Our target is a histidine kinase from Sediminicola, or possibly a single domain of it. The site we are looking at is a largely helical surface that mixes hydrophobic side chains with polar and charged ones, and the binder is a nanobody of 116 residues.

Here is the target: MKEVPHLNYIRELSGGDEVLEKKFIALIKNEFPIEKEIYLENLEDKKYKDTRQMVQKLKPKLNFLGLQEGYRLALRYEEDLQYEDPKLQKEFLEILERIESYINTL

And here is the starting nanobody: QVQLQESGGGLVQAGGSLRLSCVASGRTYSLDVAVWFRQAPGKERKFVAAILFENLLYAESVKGRFTISRDNAKNTVHLQMNSLKPEDTAVYYCHSFDTRSGRTYWGKGTQVTVSS

Folding the sequences together gives this model.
């Protein structure tokens, strides 16, 4: 079964404060689509250094949404991109699409 | 294991300033995600300020008065508290999510008392 996004970590960071929880969610909803778009543009242009920087920016959203296996994959992908090897790009894109679908329901 | 230790609390008159520190110790650790909470006697724990990597968030009641910052070289997060009010009186707790291990940690707290 594929890992499913959830709000458990955001709720813990919010300390049970519903207003803060909504602010964390809004932060992710505002930043993620822009970061995904830039990531895809850099990858398409084979700008692997810039692609790697965007993976670094996207990684925290994986943690906030509880995607522990996805976070570990992102670390490997980041390392591969240091050597200009985008072999995990399909797997990483699947994670990003899963996040996108989830945050659109919030 | 990772341990968080707060310091810098104390007694201060209204209008004064304090600087809280939260030092992380232990094995490999990162303070990329850190939150300050406070708890007044008999009240629920409330959010004060957070660092979420490059983003800073503040509770409305402290905006403009408190500043959260990070010193990565010292594994320390600070909370600069200016223009303190009696309603800021609380135990202040540091809470962190270690992005490398995926674990969360709480400090034991530091008392801040603001007299009128």
């Amino acid at each position: 079964m594929k890992e499913v996004p959830h709000l458990n970590y955001i709720r813990e960071l919010s300390g049970g404060d519903e207003v803060l929880e909504k602010k964390f969610i809004a932060l992710i909803k505002n930043e993620f689509p822009i970061e995904k778009e830039i990531y895809l543009e850099n990858l398409e242009d084979k700008k692997y250094k810039d692609t790697r920087q965007m993976v670094q920016k996207l990684k925290p959203k994986l943690n906030f949404l509880g995607l522990q296996e996805g976070y570990r994959l992102a670390l490997r992908y980041e390392e591969d991109l240091q050597y200009e090897d985008p072999k995990l790009q399909k797997e990483f894109l699947e994670i990003l699409e899963r996040i996108e679908s989830y945050i659109n329901t919030l | 294991q990772v341990q968080l230790q707060e310091s810098g609390g104390g007694l201060v008159q209204a209008g004064g300033s304090l600087r809280l520190s939260c030092v992380a110790s232990g094995r490999t650790y990162s303070l990329d995600v850190a939150v300050w909470f406070r708890q007044a006697p008999g009240k629920e724990r409330k959010f004060v300020a957070a660092i979420l990597f490059e983003n800073l968030l503040y509770a409305e009641s402290v905006k403009g008065r408190f500043t959260i910052s990070r010193d990565n070289a010292k594994n320390t997060v600070h909370l600069q508290m200016n223009s303190l009010k009696p309603e800021d009186t609380a135990v202040y707790y540091c809470h962190s999510f270690d992005t490398r291990s995926g674990r969360t940690y709480w400090g034991k707290g530091t008392q801040v008392t603001v007299s009128s």

Numbering runs sequentially along each chain and follows no antibody scheme. All the structures and outcomes you will see are model predictions, untested by experiment.

At the outset, the nanobody's CDR2 lies against the target's Phe24, Leu27, Glu31, Pro60 and Phe64. CDR1 also touches Phe64, the framework covers Leu13 and Leu20, and CDR3 reaches Asn63 and Tyr71. Each design makes one replacement in the best binder so far, which I call the incumbent.

We begin in CDR2, with arginine in place of Leu52. Predicted engagement of the target is greatly reduced relative to the incumbent. The leucine packs against the target's Phe24 and Phe64, whereas with arginine the model cannot place the binder reliably. The likely reason is the cost of burying a charge between aromatic rings.

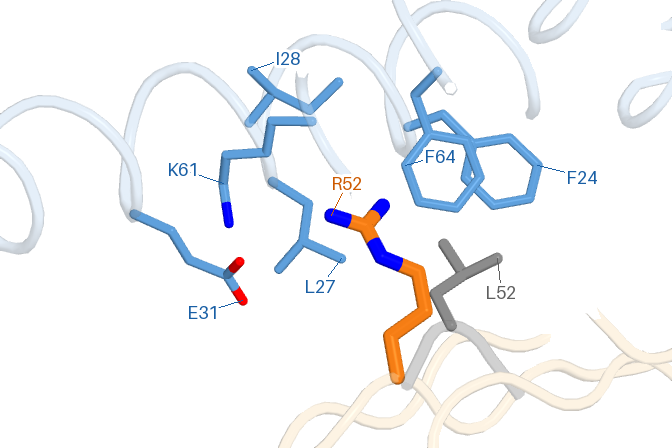
Arginine (orange) in place of Leu52 (gray), with target residues including Phe24 and Phe64 in blue. Here and below, any dashes link polar atoms that lie close in one sampled model; a bond that most other predictions lack is treated as absent in the text.

With arginine in place of Thr99, in CDR3, the design is predicted to perform on par with the incumbent. The backbone hydrogen bond to the target's Tyr71 survives. Arginine adds packing and a backbone hydrogen bond to the target's Lys59, but also brings positive charges together, so gain and cost may cancel. We keep threonine.

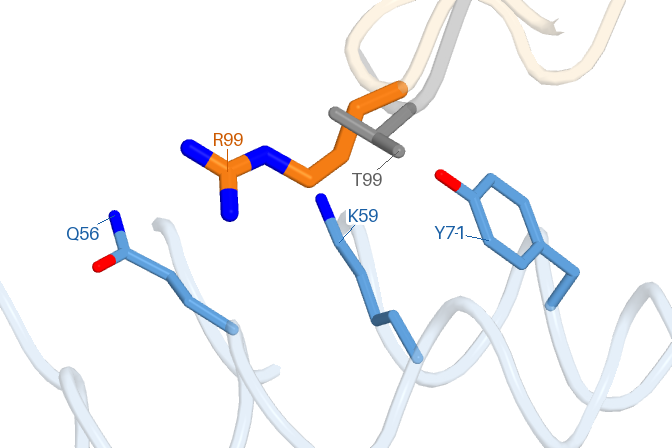
Arginine in place of Thr99 near the target's Lys59 and Tyr71, with the old binder laid onto the new pose.

The computed effect of lysine in place of Leu52 is severely detrimental. Where leucine rests on the target's Phe24 and Phe64, lysine leaves no dependable binding geometry. It is slimmer than arginine, which points to the charge they share as the problem.

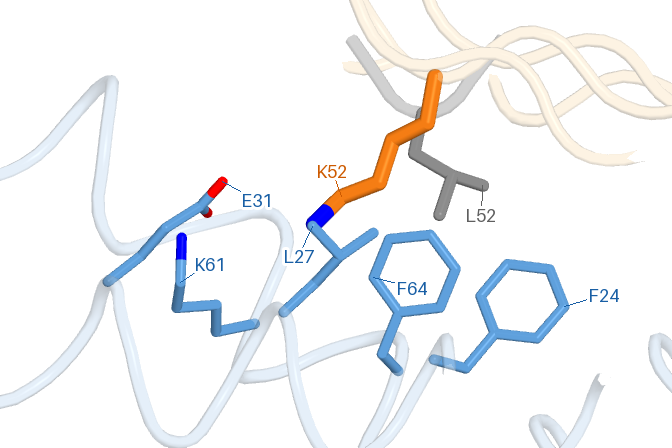
Lysine in place of Leu52, with the target's Phe24, Leu27 and Phe64.

Take aspartate in place of Ala50, also in CDR2, and predicted binding is diminished. Alanine only grazes the target's Phe24, yet with aspartate the docking becomes uncertain. Presumably a carboxylate is hard to keep hydrated so close to that ring.

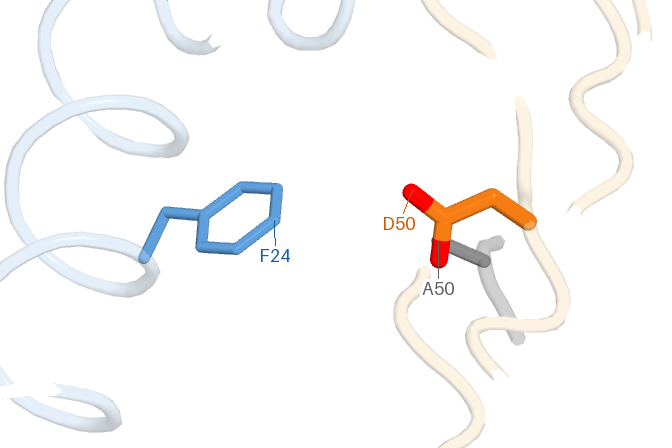
Aspartate in place of Ala50, beside the target's Phe24.

If we put aspartate in place of Leu52, binding is expected to weaken sharply. Again, leucine's packing on the target's Phe24 and Phe64 gives way to a complex the model cannot settle. Charges of both signs fare badly, suggesting that this patch needs a nonpolar partner.

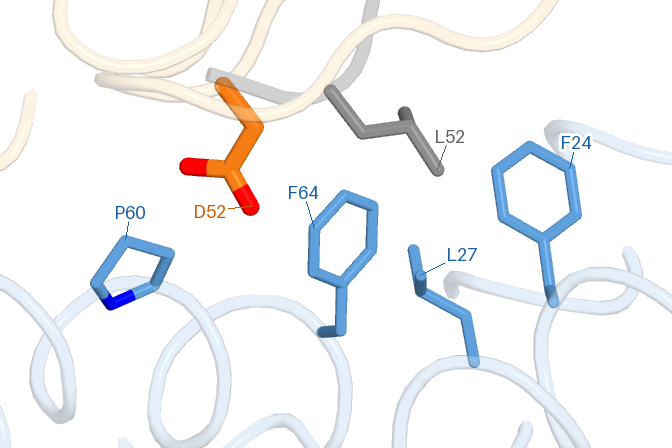
Aspartate in place of Leu52, with the target's Phe24, Leu27, Pro60 and Phe64.

For glycine in place of Asn55, in CDR2, modelled engagement is comparable to the incumbent's. Asparagine packs on the target's Leu27 and hydrogen-bonds to Glu31, while glycine hardly reaches either. New packing may compensate: the binder's Phe47 meets the target's Phe24, and its Phe53 meets Glu31 and Lys61. Asparagine stays, though its hydrogen bond looks dispensable.

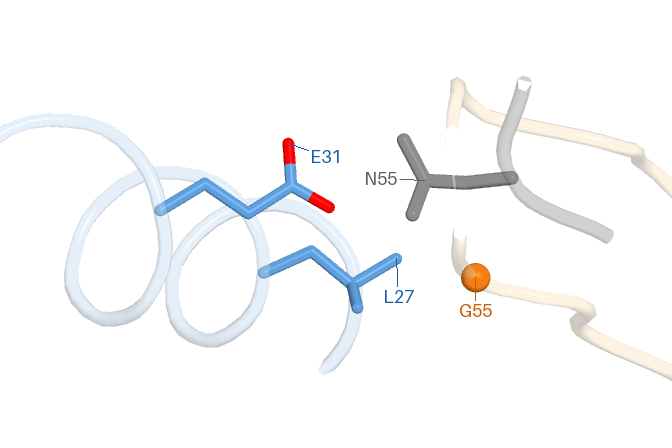
Glycine in place of Asn55, with the target's Leu27 and Glu31.

With arginine in place of Phe97, in CDR3, the design is predicted to perform far better than the incumbent. Phenylalanine simply leans on the target's Asn63. Arginine hydrogen-bonds to Asn63 and Gln68 and packs against Tyr9, plausibly because a long chain tipped with donors suits amides beside an aromatic ring.

The pose shifts too. The binder's Thr99 loses its backbone bond to the target's Tyr71, but Asp32 gains packing on the target's Pro60, and Phe53 on Ile28 and Lys61. This design becomes the incumbent.

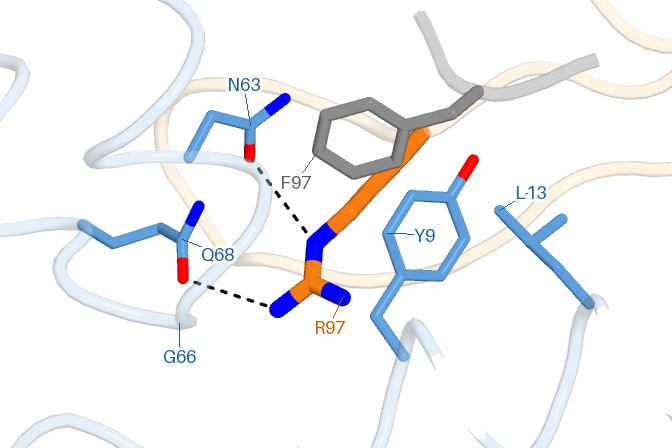
Arginine in place of Phe97, with the target's Tyr9, Asn63 and Gln68.

Next door, the predicted effect of tyrosine in place of Asp98 is detrimental. Aspartate just brushes the target's Asn63 and Gln68, and tyrosine finds no lasting contact. Elsewhere, the binder's Val35, Phe53 and His95 lose their packing on the target's Leu13, Ile28 and Tyr9, respectively, so the damage appears indirect.

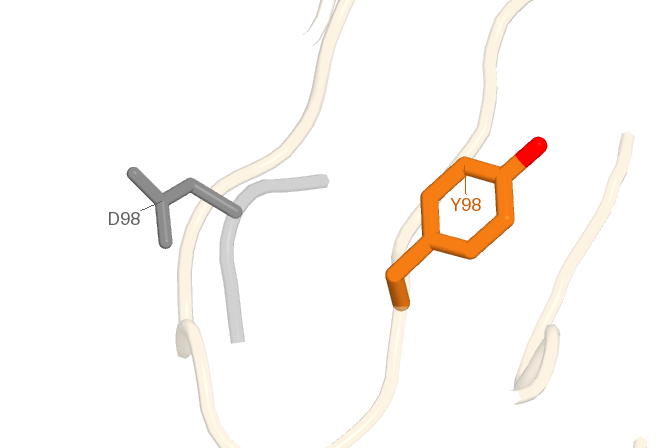
Tyrosine in place of Asp98, with the old binder laid onto the new pose and no target residue close enough to draw.

Put tyrosine in place of Phe53, in CDR2, and computed binding is diminished. Phenylalanine spans the target's Ile28, Pro60, Lys61 and Phe64, but tyrosine holds only Pro60 and Phe64. The pose moves, and other contacts go, including the binder's Leu52 against the target's Leu27. There may be no comfortable room for the added hydroxyl.

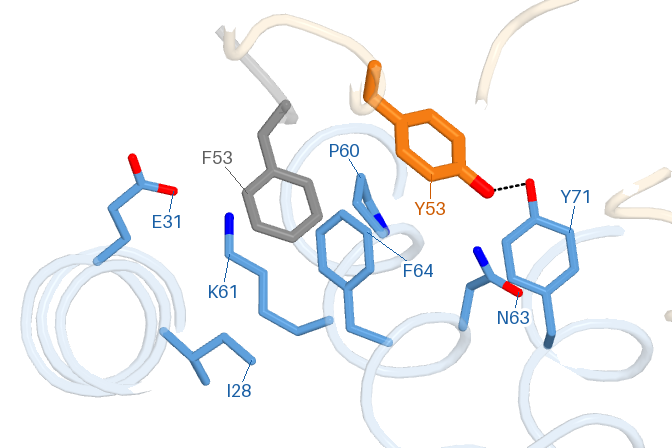
Tyrosine in place of Phe53, with the target's Ile28, Pro60, Lys61 and Phe64.

If we instead put asparagine in place of Phe53, binding is expected to weaken. Of the ring's partners on the target, only Pro60 remains, and the binder's Leu52 comes off Phe24. New hydrogen bonds, from the binder's Asp32 and Thr99 to the target's Tyr71 and Asn63, do not make up the loss. Together with tyrosine, this argues for a large, wholly nonpolar side chain here.

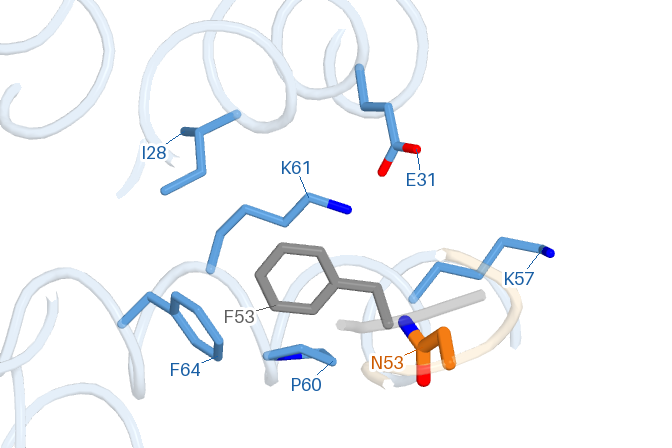
Asparagine in place of Phe53, with the target's Ile28, Pro60, Lys61 and Phe64.

For leucine in place of Thr104, in CDR3, predicted engagement is comparable to the incumbent's. Both pack on the target's Tyr9 and Glu12, but leucine trades the hydrogen bond to Glu12 for contact with Leu13. The pose shifts, bringing the binder's Val33 onto that same Leu13 while its Phe37 comes off. It looks like an even exchange, and we keep threonine.

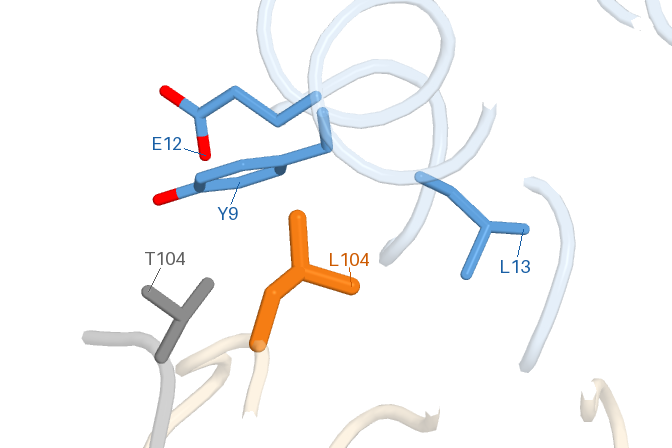
Leucine in place of Thr104, with the target's Tyr9, Glu12 and Leu13.

With phenylalanine in place of Val33, in CDR1, the design is predicted to perform worse than the incumbent. The ring touches the target's Tyr9 and Phe64, just as valine does. Its bulk seems to crowd its neighbors, though: the binder's Leu52 and His95 lose packing on the target's Leu27 and Tyr9, and Arg97 loses its hydrogen bond to Asn63.

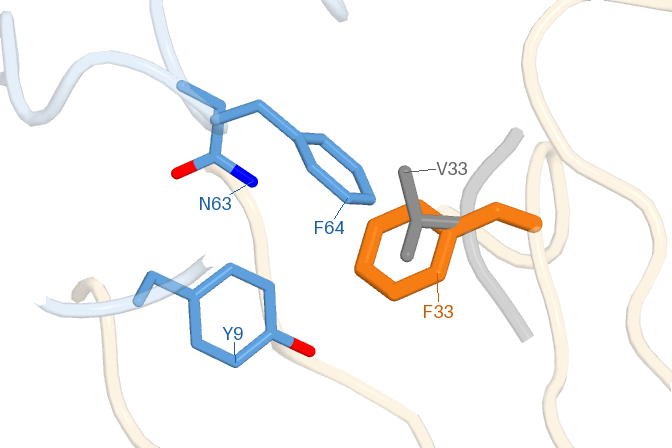
Phenylalanine in place of Val33, with the target's Tyr9, Asn63 and Phe64.

The modelled effect of isoleucine in place of Arg100, in CDR3, is neutral. The backbone hydrogen bond to the target's Arg72 persists, and isoleucine adds packing there. Meanwhile, the binder's Glu54 loses a salt bridge to the target's Lys57, and His95 a hydrogen bond to Tyr9. Removing the positive charge is apparently not enough to help, and the incumbent stands.

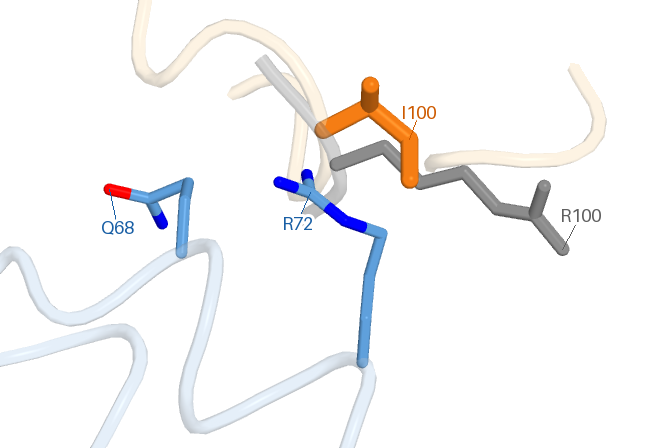
Isoleucine in place of Arg100, with the target's Gln68 and Arg72.

Take histidine in place of Asp98, and predicted binding is diminished. Aspartate's faint touch on the target's Asn63 and Gln68 disappears, as does the hydrogen bond from the binder's His95 to Tyr9. These small changes do not fully explain the result; perhaps aspartate helps shape the loop.

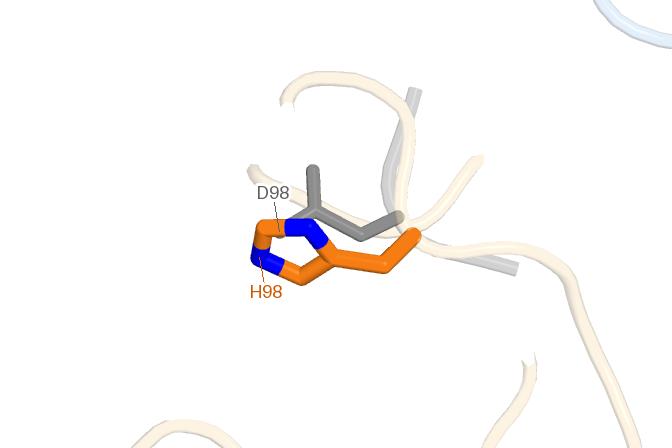
Histidine in place of Asp98, with no target residue close enough to draw.

If we put tryptophan in place of Arg97, binding is expected to weaken greatly. Tryptophan packs on the target's Asn63 and Tyr71, but gives up Tyr9 and the hydrogen bonds to Asn63 and Gln68. The pose shifts, undoing the contacts that the binder's Asp32 and Phe53 gained when arginine came in. Both aromatics trail arginine, so reach and hydrogen bonding seem to matter more here than ring surface.

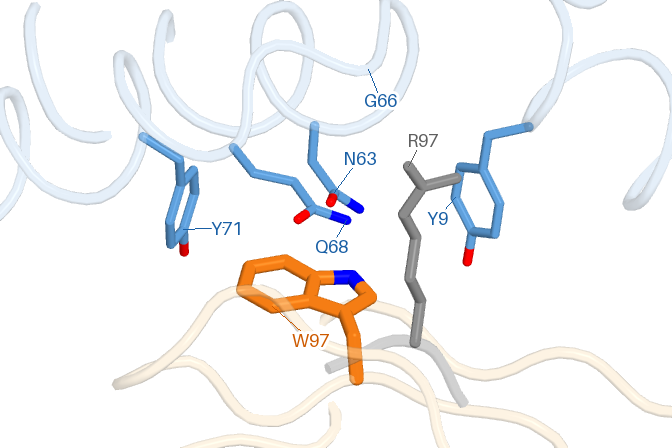
Tryptophan in place of Arg97, with the target's Tyr9, Asn63, Gln68 and Tyr71.

For aspartate in place of Arg100, computed engagement is improved relative to the incumbent. Aspartate keeps the backbone hydrogen bond to the target's Arg72, packs against it and forms a salt bridge with it. The binder's His95 also gains packing on the target's Leu13.

Compare isoleucine, which likewise packs on Arg72 and loses the same links to the target's Lys57 and Tyr9, yet brings no predicted gain. That makes the opposite charge the likeliest source of the improvement. We carry aspartate forward, alongside Arg97.

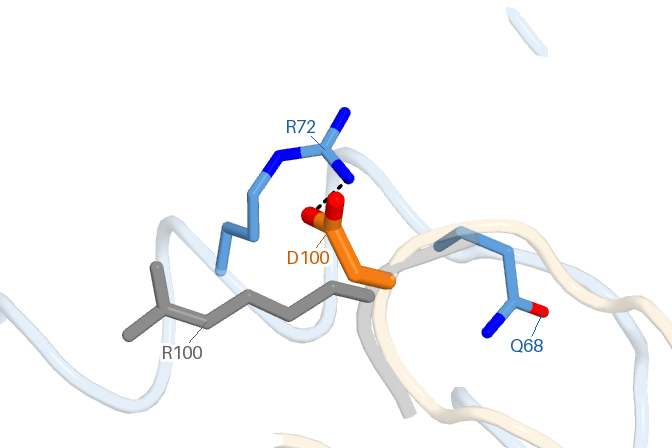
Aspartate in place of Arg100, with the target's Gln68 and Arg72.

With isoleucine in place of Leu52, the design is predicted to perform better than the incumbent. Both side chains pack on the target's Phe24, Leu27 and Phe64, so the contacts alone do not explain it. Isoleucine keeps the nonpolar character that the charged replacements lack, and its branching may fit a little differently. This is the new incumbent.

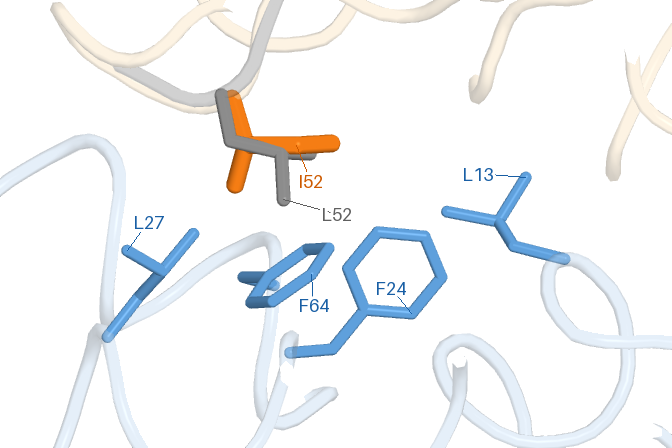
Isoleucine in place of Leu52, with the target's Phe24, Leu27 and Phe64.

The predicted effect of glutamate in place of Asp98 is detrimental. Glutamate loses the faint contact with the target's Asn63 and only skims Gln68. On either side, the binder's Arg97 loses its hydrogen bond to Asn63, and Asp100 its packing on Arg72. The charge is unchanged and every replacement here is larger, so aspartate's compact shape may be what supports the loop.

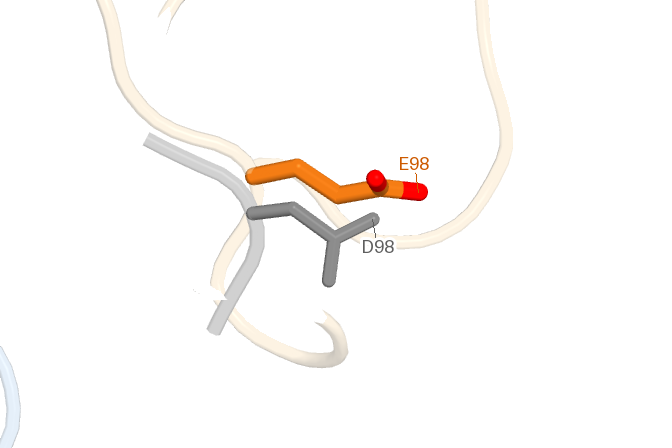
Glutamate in place of Asp98, with no target residue close enough to draw.

The best design, then, has isoleucine in place of Leu52, arginine in place of Phe97 and aspartate in place of Arg100. It is predicted to bind far better than the starting nanobody, and its interface is modelled with confidence.

Here is its sequence: QVQLQESGGGLVQAGGSLRLSCVASGRTYSLDVAVWFRQAPGKERKFVAAIIFENLLYAESVKGRFTISRDNAKNTVHLQMNSLKPEDTAVYYCHSRDTDSGRTYWGKGTQVTVSS

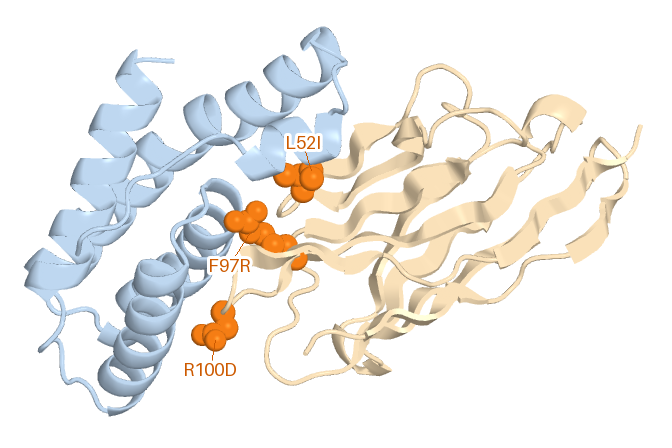
The whole final complex, with the target in pale blue, the binder in pale orange and the side chains that differ from the start as orange spheres.

So what does this target want from a binder? The predictions favor nonpolar cover for its Phe24, Leu27, Ile28, Pro60 and Phe64, supplied by isoleucine at binder position 52, phenylalanine at 53 and a compact valine at 33. They favor arginine at 97, reaching the target's Tyr9, Asn63 and Gln68, and aspartate at 100, facing its Arg72. Binder positions 55, 99 and 104 look more forgiving, although each is tested only once.

The predictions argue against charge at binder position 52, aspartate at 50, polar groups at 53 and aromatic rings at 33 or 97. They also favor leaving the binder's Asp98 alone, because even a residue that scarcely meets the target may hold its neighbors where they need to be.